# Reading a nanobody interface, mutant by mutant

The starting design is a 121-residue nanobody modelled against a DUF4919 domain-containing protein from Parabacteroides.

Target sequence: MARILTGVILFFITNTFTAFAQNEFMQIDYAEMERFVKDERIEYDLLLTRFEQGDPTLSKEEVAQIYYGFPFTNEYNSFALYMNIDKAYSKNDFATALPLIKQELKKNPLSLSLLIKAMTCSIALKDPDLQSYLENTSLRYQQIIQAILATGNGASTETAYKVICVSDEYEIIFKPLQAKSIQQQAILENKYDVFNVKLPTGKTKIFFDISISFRHLQQLQ

Starting binder: QVQLVESGGGLVQAGGSLRLSCAASGYTLGIHVMGWFRQAPGKEREGVAAMFIRYGIALYADSVKGRFTISRDKGKNTVYLQMDSLKPEDTATYYCAAVSYDGDGDLVAHWGQGTQVTVSS

Computed backbone of the complex, before any changes:
């Protein structure tokens, strides 16, 4: 059961994901997201609760509201570091890592890096009691990935993928896009993070719009 | 694999200055944050200053704001900590830290070996 679900999840994640025509991309209005979170906080919290429960009926637009609204919450941290988790995880001590990951996912429920690590721990521990948790984290990971991929094709500044933190750039690059390596990286206009990458299909540039995380870091100065 | 090398620690009188440096080598392309932590005997390790390399943004602990300055060497993965108006309370082992993505796309924290700073009264 877990090996079959893992294979399906990895297959879906790794089978990215044709470039969309520019006029088909989901538009993200951060001013509107800010108003929603600040003026309709109860509604935002209800959406976030449905997401945390692993609600498969969330629309792509609802997931986008959750993900792109999160920067306007007090819980948002665009540069979160998880040293104790990373120490245990790098040693394959998944029994120690998973409880720590669960605790941090309560604070940052939209972290792609924590979600993928939770999935990995759940699979490696081979504990039948973790099957529901694995399904929950896998759905949430995929919902966020699909919301990000819907915002662009990464081919230009105009069609950049929109992310709320730097770690999500690397999740997109290495997981759905299956990059073999990053050759070069640069910031453009204090708004775009541009990666020269080697994909299975050849070398290309991938553009991310990081304006919201850049703004957050400037505010913390 | 990332390696961090600190230098510049030592003994200094209260009110004096020191400059620490930290050079990153190895697989450095994914480094996105570099900074300094310190640990005094019997205390927990605490953050001192961080530099978001890509953005050029520096953050400081309240206890060092206005006295310490983190900076970077353009084109190299080297950061510096200029420590002015040093107090005996600043006595600690100072550790360089870096956050990067490894070749498999995982977020990893790296630590230096530490350099001792001792501030005499």
């Amino acid at each position: 059961m877990a090996r079959i679900l893992t294979g399906v999840i990895l297959f879906f994640i790794t089978n990215t994901f044709t470039a969309f025509a520019q006029n088909e991309f989901m538009q993200i209005d951060y001013a509107e997201m800010e108003r929603f979170v600040k003026d309709e906080r109860i509604e935002y919290d209800l959406l976030l609760t449905r997401f945390e429960q692993g609600d498969p009926t969330l629309s792509k637009e609802e997931v986008a509201q959750i993900y792109y609204g999160f920067p306007f919450t007090n819980e948002y941290n665009s540069f979160a570091l998880y040293m104790n988790i990373d120490k245990a995880y790098s040693k394959n001590d998944f029994a120690t890592a998973l409880p720590l990951i669960k605790q941090e996912l309560k604070k940052n429920p939209l972290s792609l890096s924590l979600l993928i690590k939770a999935m990995t721990c759940s699979i490696a521990l081979k504990d039948p009691d973790l099957q529901s948790y694995l399904e929950n984290t896998s759905l949430r990971y995929q919902q966020i990935i699909q919301a990000i991929l819907a915002t662009g094709n990464g081919a230009s500044t105009e069609t950049a993928y929109k992310v709320i933190c730097v770690s999500d750039e690397y999740e997109i690059i290495f997981k759905p896009l299956q990059a073999k390596s990053i050759q070069q990286q640069a910031i453009l206009e204090n708004k775009y993070d541009v990666f020269n990458v080697k994909l299975p299909t050849g070398k290309t540039k991938i553009f991310f719009d990081i304006s919201i995380s850049f703004r957050h870091l400037q505010q913390l100065q | 694999q990332v390696q961090l090398v600190e230098s510049g620690g030592g003994l200094v009188q209260a009110g004096g200055s020191l400059r620490l440096s930290c050079a990153a080598s190895g697989y450095t392309l994914g480094i996105h944050v570099m900074g300094w932590f310190r640990q005094a005997p019997g205390k927990e390790r605490e953050g001192v200053a961080a530099m978001f390399i890509r953005y050029g943004i520096a953050l400081y602990a309240d206890s060092v704001k206005g006295r310490f300055t983190i900076s970077r060497d353009k084109g190299k993965n080297t950061v510096y900590l200029q420590m002015d108006s040093l107090k005996p309370e600043d006595t600690a082992t100072y550790y360089c830290a870096a956050v990067s993505y490894d070749g498999d796309g995982d977020l990893v924290a790296h630590w230096g070996q530490g350099t001792q700073v001792t501030v005499s009264s």

Residues are numbered sequentially along each chain, not by an antibody scheme. Every structure and effect on binding here is a computed estimate, and none is measured.

In the binder's CDR2 loop, F52 rests on target F79 and L217, R54 forms salt bridges with target E169 and D193, and Y55 lies among hydrophobic side chains. In CDR1, L29 meets target I182 and Q183, while H32 touches target V166. In CDR3, V99 covers target L81, and Y101 leans on target S167 and Y170.

## CDR2 at the hydrophobic patch

Problem: Does binding to the target get worse or better with Y55G?

Solution: Far worse, the prediction says. The tyrosine contacts target I187, I210, F214 and L217 and hydrogen-bonds to target S213. Glycine has no side chain to fill that space, and the mutant cannot be placed reliably on the target.

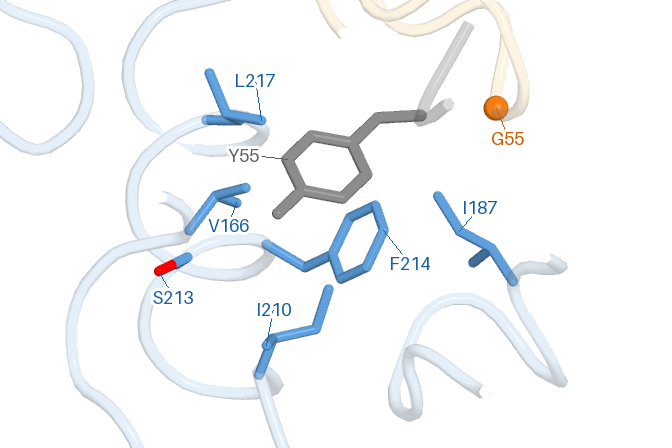
Y55G near target I187, F214 and L217, with the old side chain gray, the new one orange and target residues blue, as in all close-ups. Here and below, any dashes link polar atoms that lie close in one sampled model; the discussion ignores those that don't recur across predictions.

Problem: Is binding enhanced by Y55F?

Solution: No, predicted binding is essentially unaltered. Phenylalanine loses the bond to target S213 but keeps the hydrophobic contacts and adds target V166. This suggests that the ring matters more than its hydroxyl. The design keeps Y55.

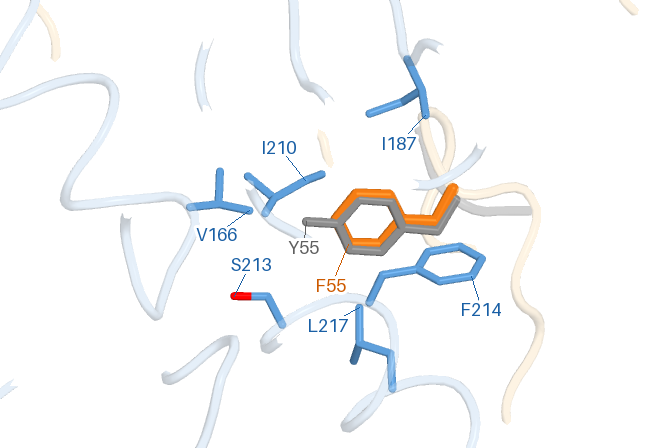
Y55F among target V166, I187, I210, S213, F214 and L217.

## The rim of the interface

Problem: What is the impact of G105E on binding strength?

Solution: Computed strength is about the same. This CDR3 glycine grazes target E171, F174 and K175. Glutamate settles against target F174 but makes no salt bridge with the neighbouring lysine, and the mutation is not kept.

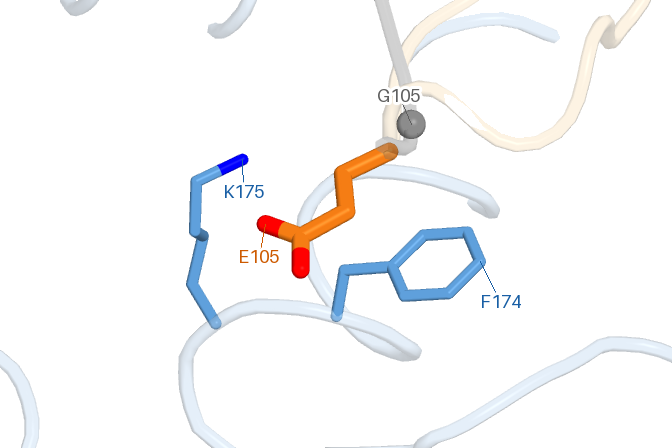
G105E beside target F174 and K175.

Problem: Would G56N leave the nanobody binding any differently?

Solution: Yes, it is expected to bind more strongly, and the mutant becomes the best design so far. This CDR2 glycine has no consistent partner, and asparagine only brushes target Q221, so the contacts do not explain the gain.

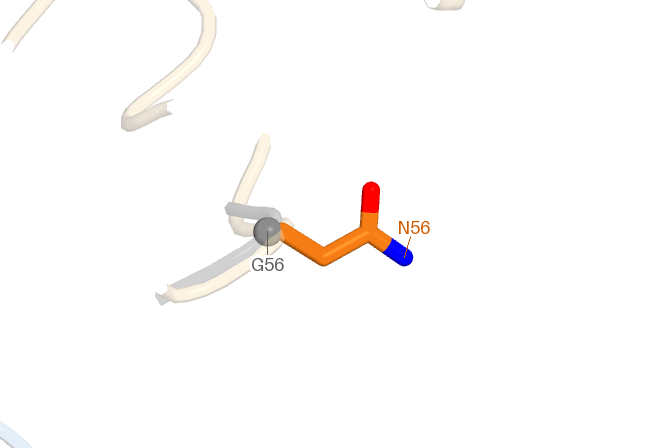
G56N, with no target residue near enough to draw.

## The CDR1 side

Problem: Put plainly, does H32F help or harm binding?

Solution: It helps in the prediction, and is carried forward with G56N. Both rings sit on target V166, but phenylalanine is less polar and may suit the valine better. Elsewhere, the backbone of binder L29 gains a hydrogen bond to target Q185, while binder Y55 loses touch with target I210.

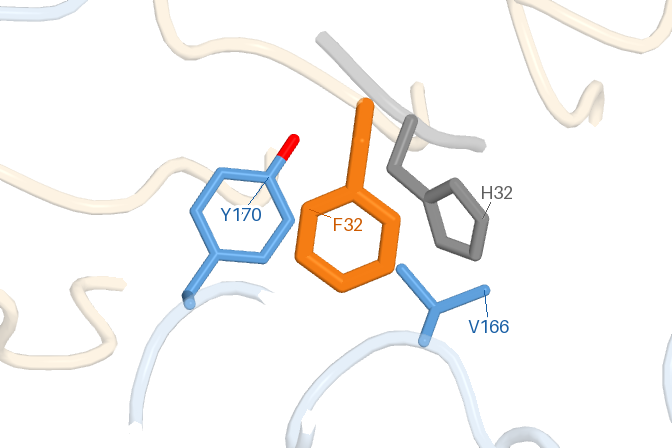
H32F next to target V166 and Y170.

Problem: Can you tell whether binding gets worse or better with L29N?

Solution: Worse, as modelled, so the mutant is set aside. Leucine lies against target Q183, with its backbone bonded to target Q185. In this setting asparagine holds neither contact, which probably accounts for the loss.

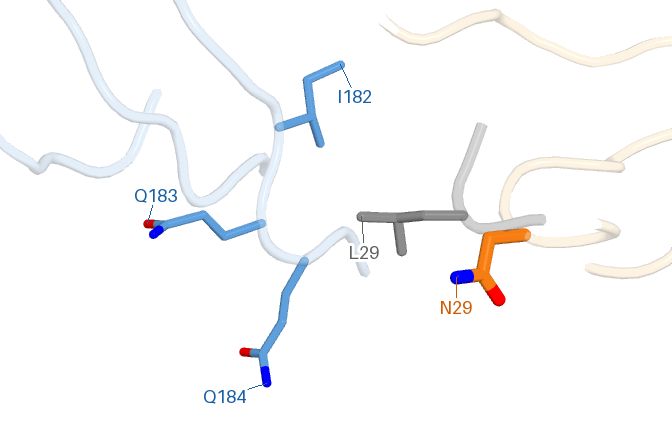
L29N alongside target I182, Q183 and Q184.

## Across the three loops

Problem: Is binding enhanced by V99G + D102G?

Solution: No, predicted binding is greatly diminished. Without valine, binder position 99 scarcely reaches target L81, while position 102 only skims target F174 before and after. Lost hydrophobic contact and a floppier CDR3 are plausible causes, but this mutant cannot separate the two mutations.

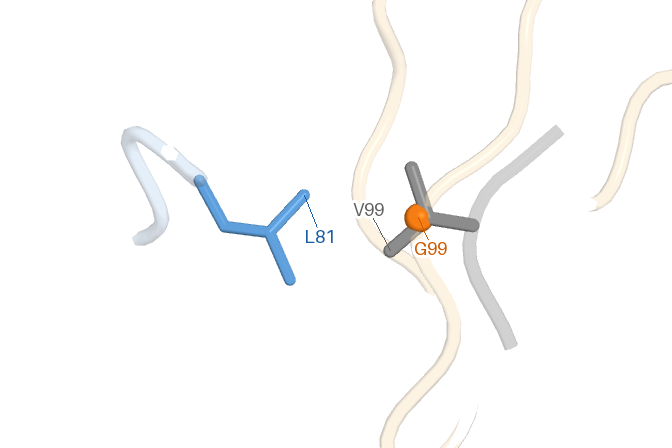
The V99G mutation beside target L81.

Problem: What impact does F52M have on binding strength?

Solution: Computed strength decreases sharply. Methionine still touches target F79 and L217, but binder L29 and R54 both lose hydrogen bonds to target Q185. A flexible chain may brace the interface less well than a flat ring.

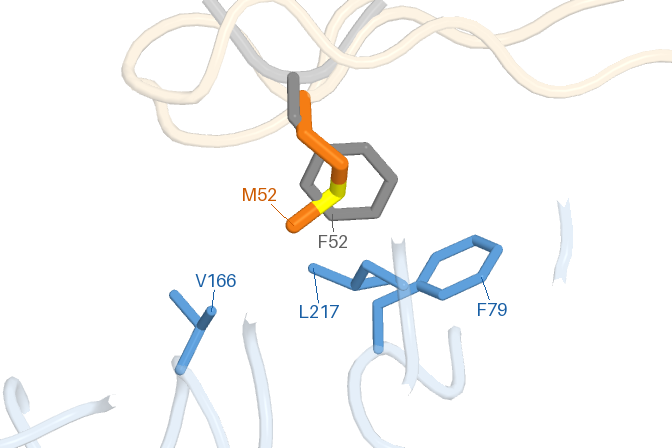
F52M with target F79, V166 and L217.

Problem: Would F32H + Y55R bind any differently from the best design so far?

Solution: Yes, far more weakly by prediction, with no dependable placement on the target. Binder F32 and Y55 both touch target V166, and Y55 also covers target I187, F214 and L217. A charge among those hydrophobic groups is probably costly, though either mutation could contribute.

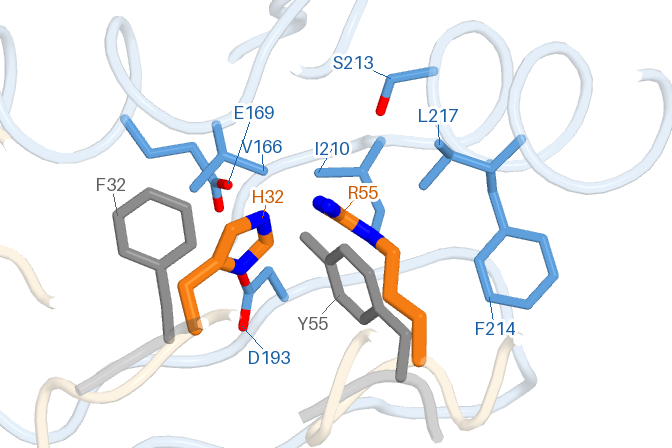
F32H + Y55R amid target V166, E169, D193, F214 and L217.

Problem: Does L29N + V99F help or harm binding?

Solution: It helps predicted binding greatly, and both mutations join G56N and H32F. Binder N29 now hydrogen-bonds to the backbone of target Q183 and retains the backbone bond to target Q185. Binder F99 sets a larger hydrophobic face against target L81, and binder L107 reaches target F79.

Since L29N alone is harmful on the same parent, adding V99F makes the difference. Whether F99 needs N29 is unknown, because V99F is not tried alone.

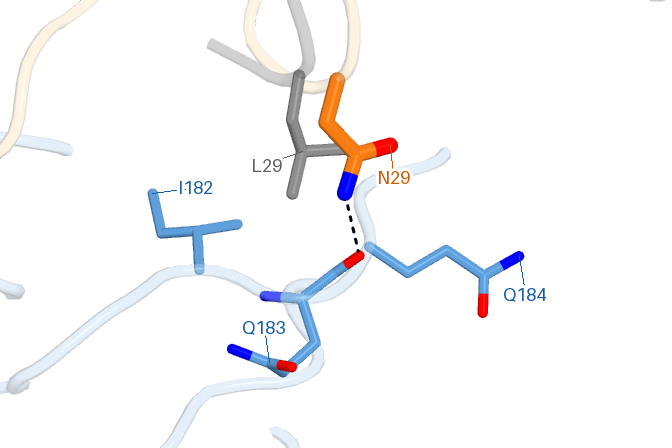
The L29N mutation of this pair, near target I182, Q183 and Q184.

## CDR2 and the edge of CDR3

Problem: Does binding get worse or better with F52G?

Solution: Much worse, according to the prediction. Glycine gives up target L217 and nearly loses target F79, and binder R54 loses its salt bridge to target E169. The ring seems to support its neighbours as well as its own contacts.

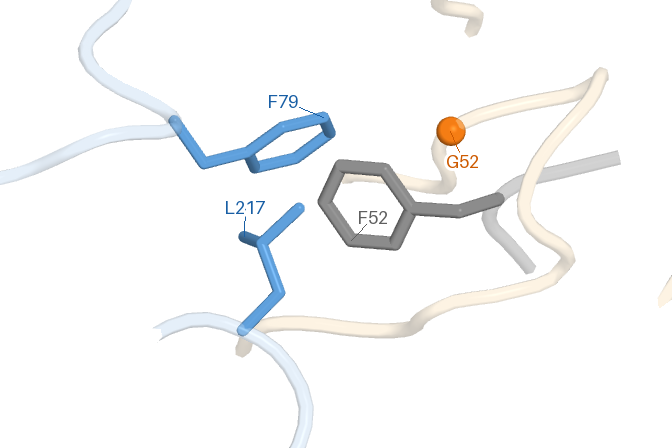
F52G facing target F79 and L217.

Problem: Is binding enhanced by F52W + D102E?

Solution: No, it is predicted to diminish. Tryptophan hydrogen-bonds to the backbone of target F79 and reaches target L81, V166 and S167, but leaves target L217 as the binder shifts position. Binder E102 has no regular partner. The larger ring may not fit the original seat, although this pair alone cannot show that.

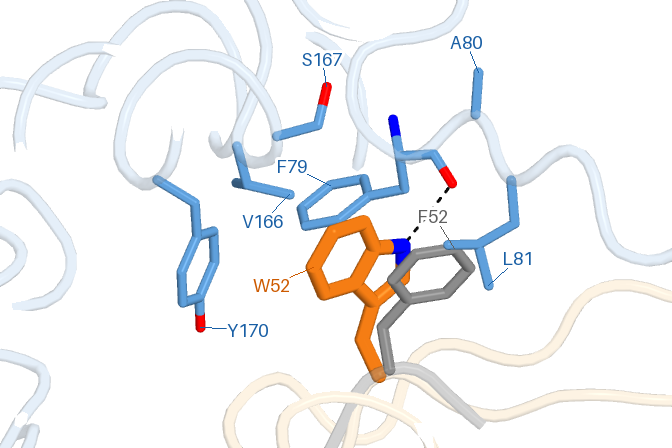
F52W near target F79, L81, V166 and S167, with the old binder overlaid on the new pose.

Problem: What is the impact of R54A on binding strength?

Solution: Modelled strength falls steeply. Arginine pairs its positive charge with target E169 and D193 and hydrogen-bonds to target Y170 and Q185. Alanine merely touches target Q185, so losing that polar network is the likely cause.

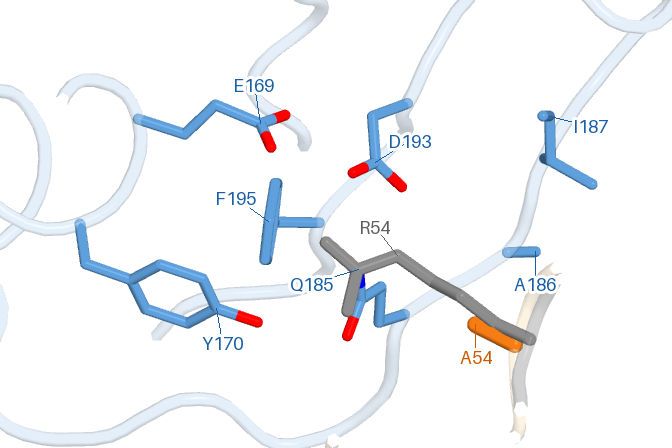
R54A with target E169, Y170, Q185 and D193.

Problem: Would D102E alone leave the nanobody binding any differently?

Solution: No, essentially no difference is expected, and D102 stays. Only a faint contact with target F174 disappears at this position. That points to tryptophan as the source of the loss in F52W + D102E.

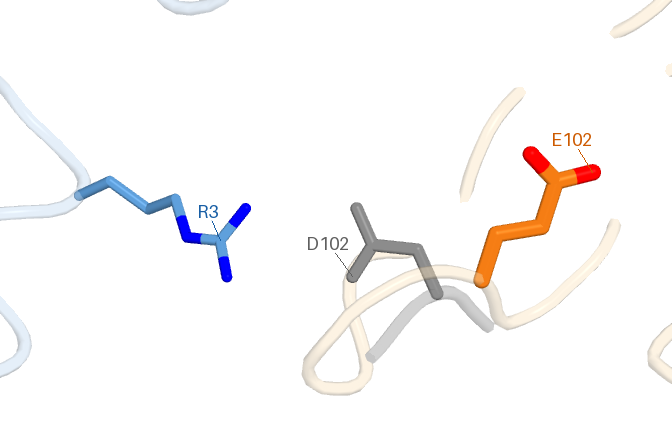
D102E, drawn with target R3.

## Around target V166

Problem: Does F32H help or harm binding?

Solution: It harms computed binding. Histidine retains the contacts with target F79 and V166, yet binder R54 loses its bonds to target E169 and Y170. The more polar ring may unsettle the surrounding interface.

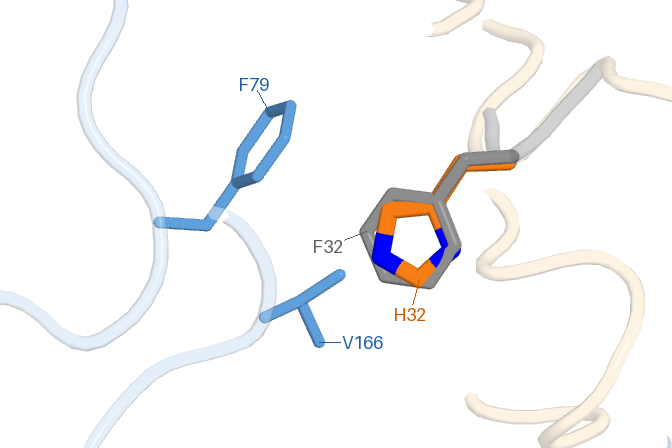
F32H beside target F79 and V166.

Problem: Can you tell whether binding gets worse or better with Y55M?

Solution: Far worse, in the prediction. Methionine keeps target F214 and L217 but loses target V166, I187 and I210, along with the hydrogen bond that tyrosine now makes to target D193. Read with Y55F, this suggests that the patch needs a broad ring as well as hydrophobicity.

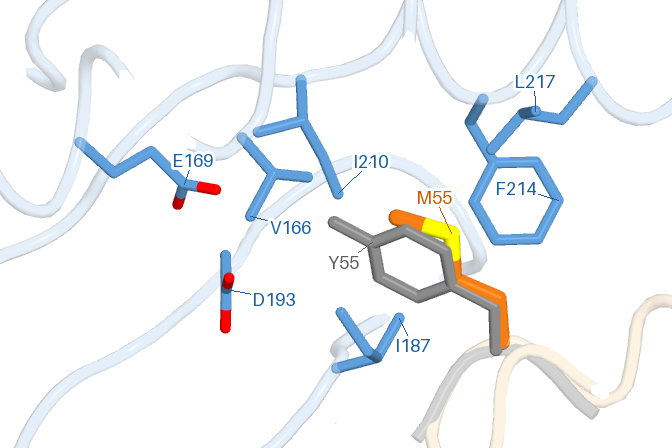
Y55M among target V166, I187, D193, I210, F214 and L217.

## The whole interface

The best design overall carries L29N + H32F + G56N + V99F. It is predicted to bind far better than the start, with a confidently modelled interface.

Final binder: QVQLVESGGGLVQAGGSLRLSCAASGYTNGIFVMGWFRQAPGKEREGVAAMFIRYNIALYADSVKGRFTISRDKGKNTVYLQMDSLKPEDTATYYCAAFSYDGDGDLVAHWGQGTQVTVSS

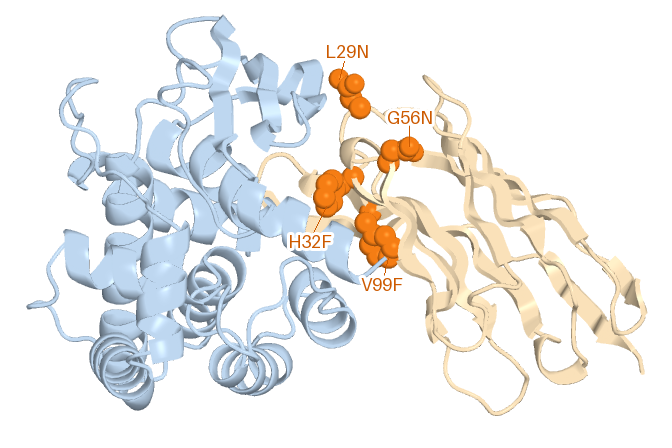
The final complex, with the target pale blue, the binder pale orange and side chains that differ from the start as orange spheres.

The predictions favor a binder anchored by CDR2: phenylalanine at 52 against target F79 and L217, arginine at 54 reaching target E169 and D193, and tyrosine or possibly phenylalanine at 55 on the hydrophobic patch. Around this core they favor binder F32 on target V166, binder F99 on target L81 in combination with binder N29, and binder N56 for reasons that remain unclear. Glutamate at binder position 102 or 105 changes little.

They disfavor glycine or methionine at binder positions 52 and 55, tryptophan at 52, alanine at 54, histidine at 32, paired glycines at 99 and 102, and N29 without F99.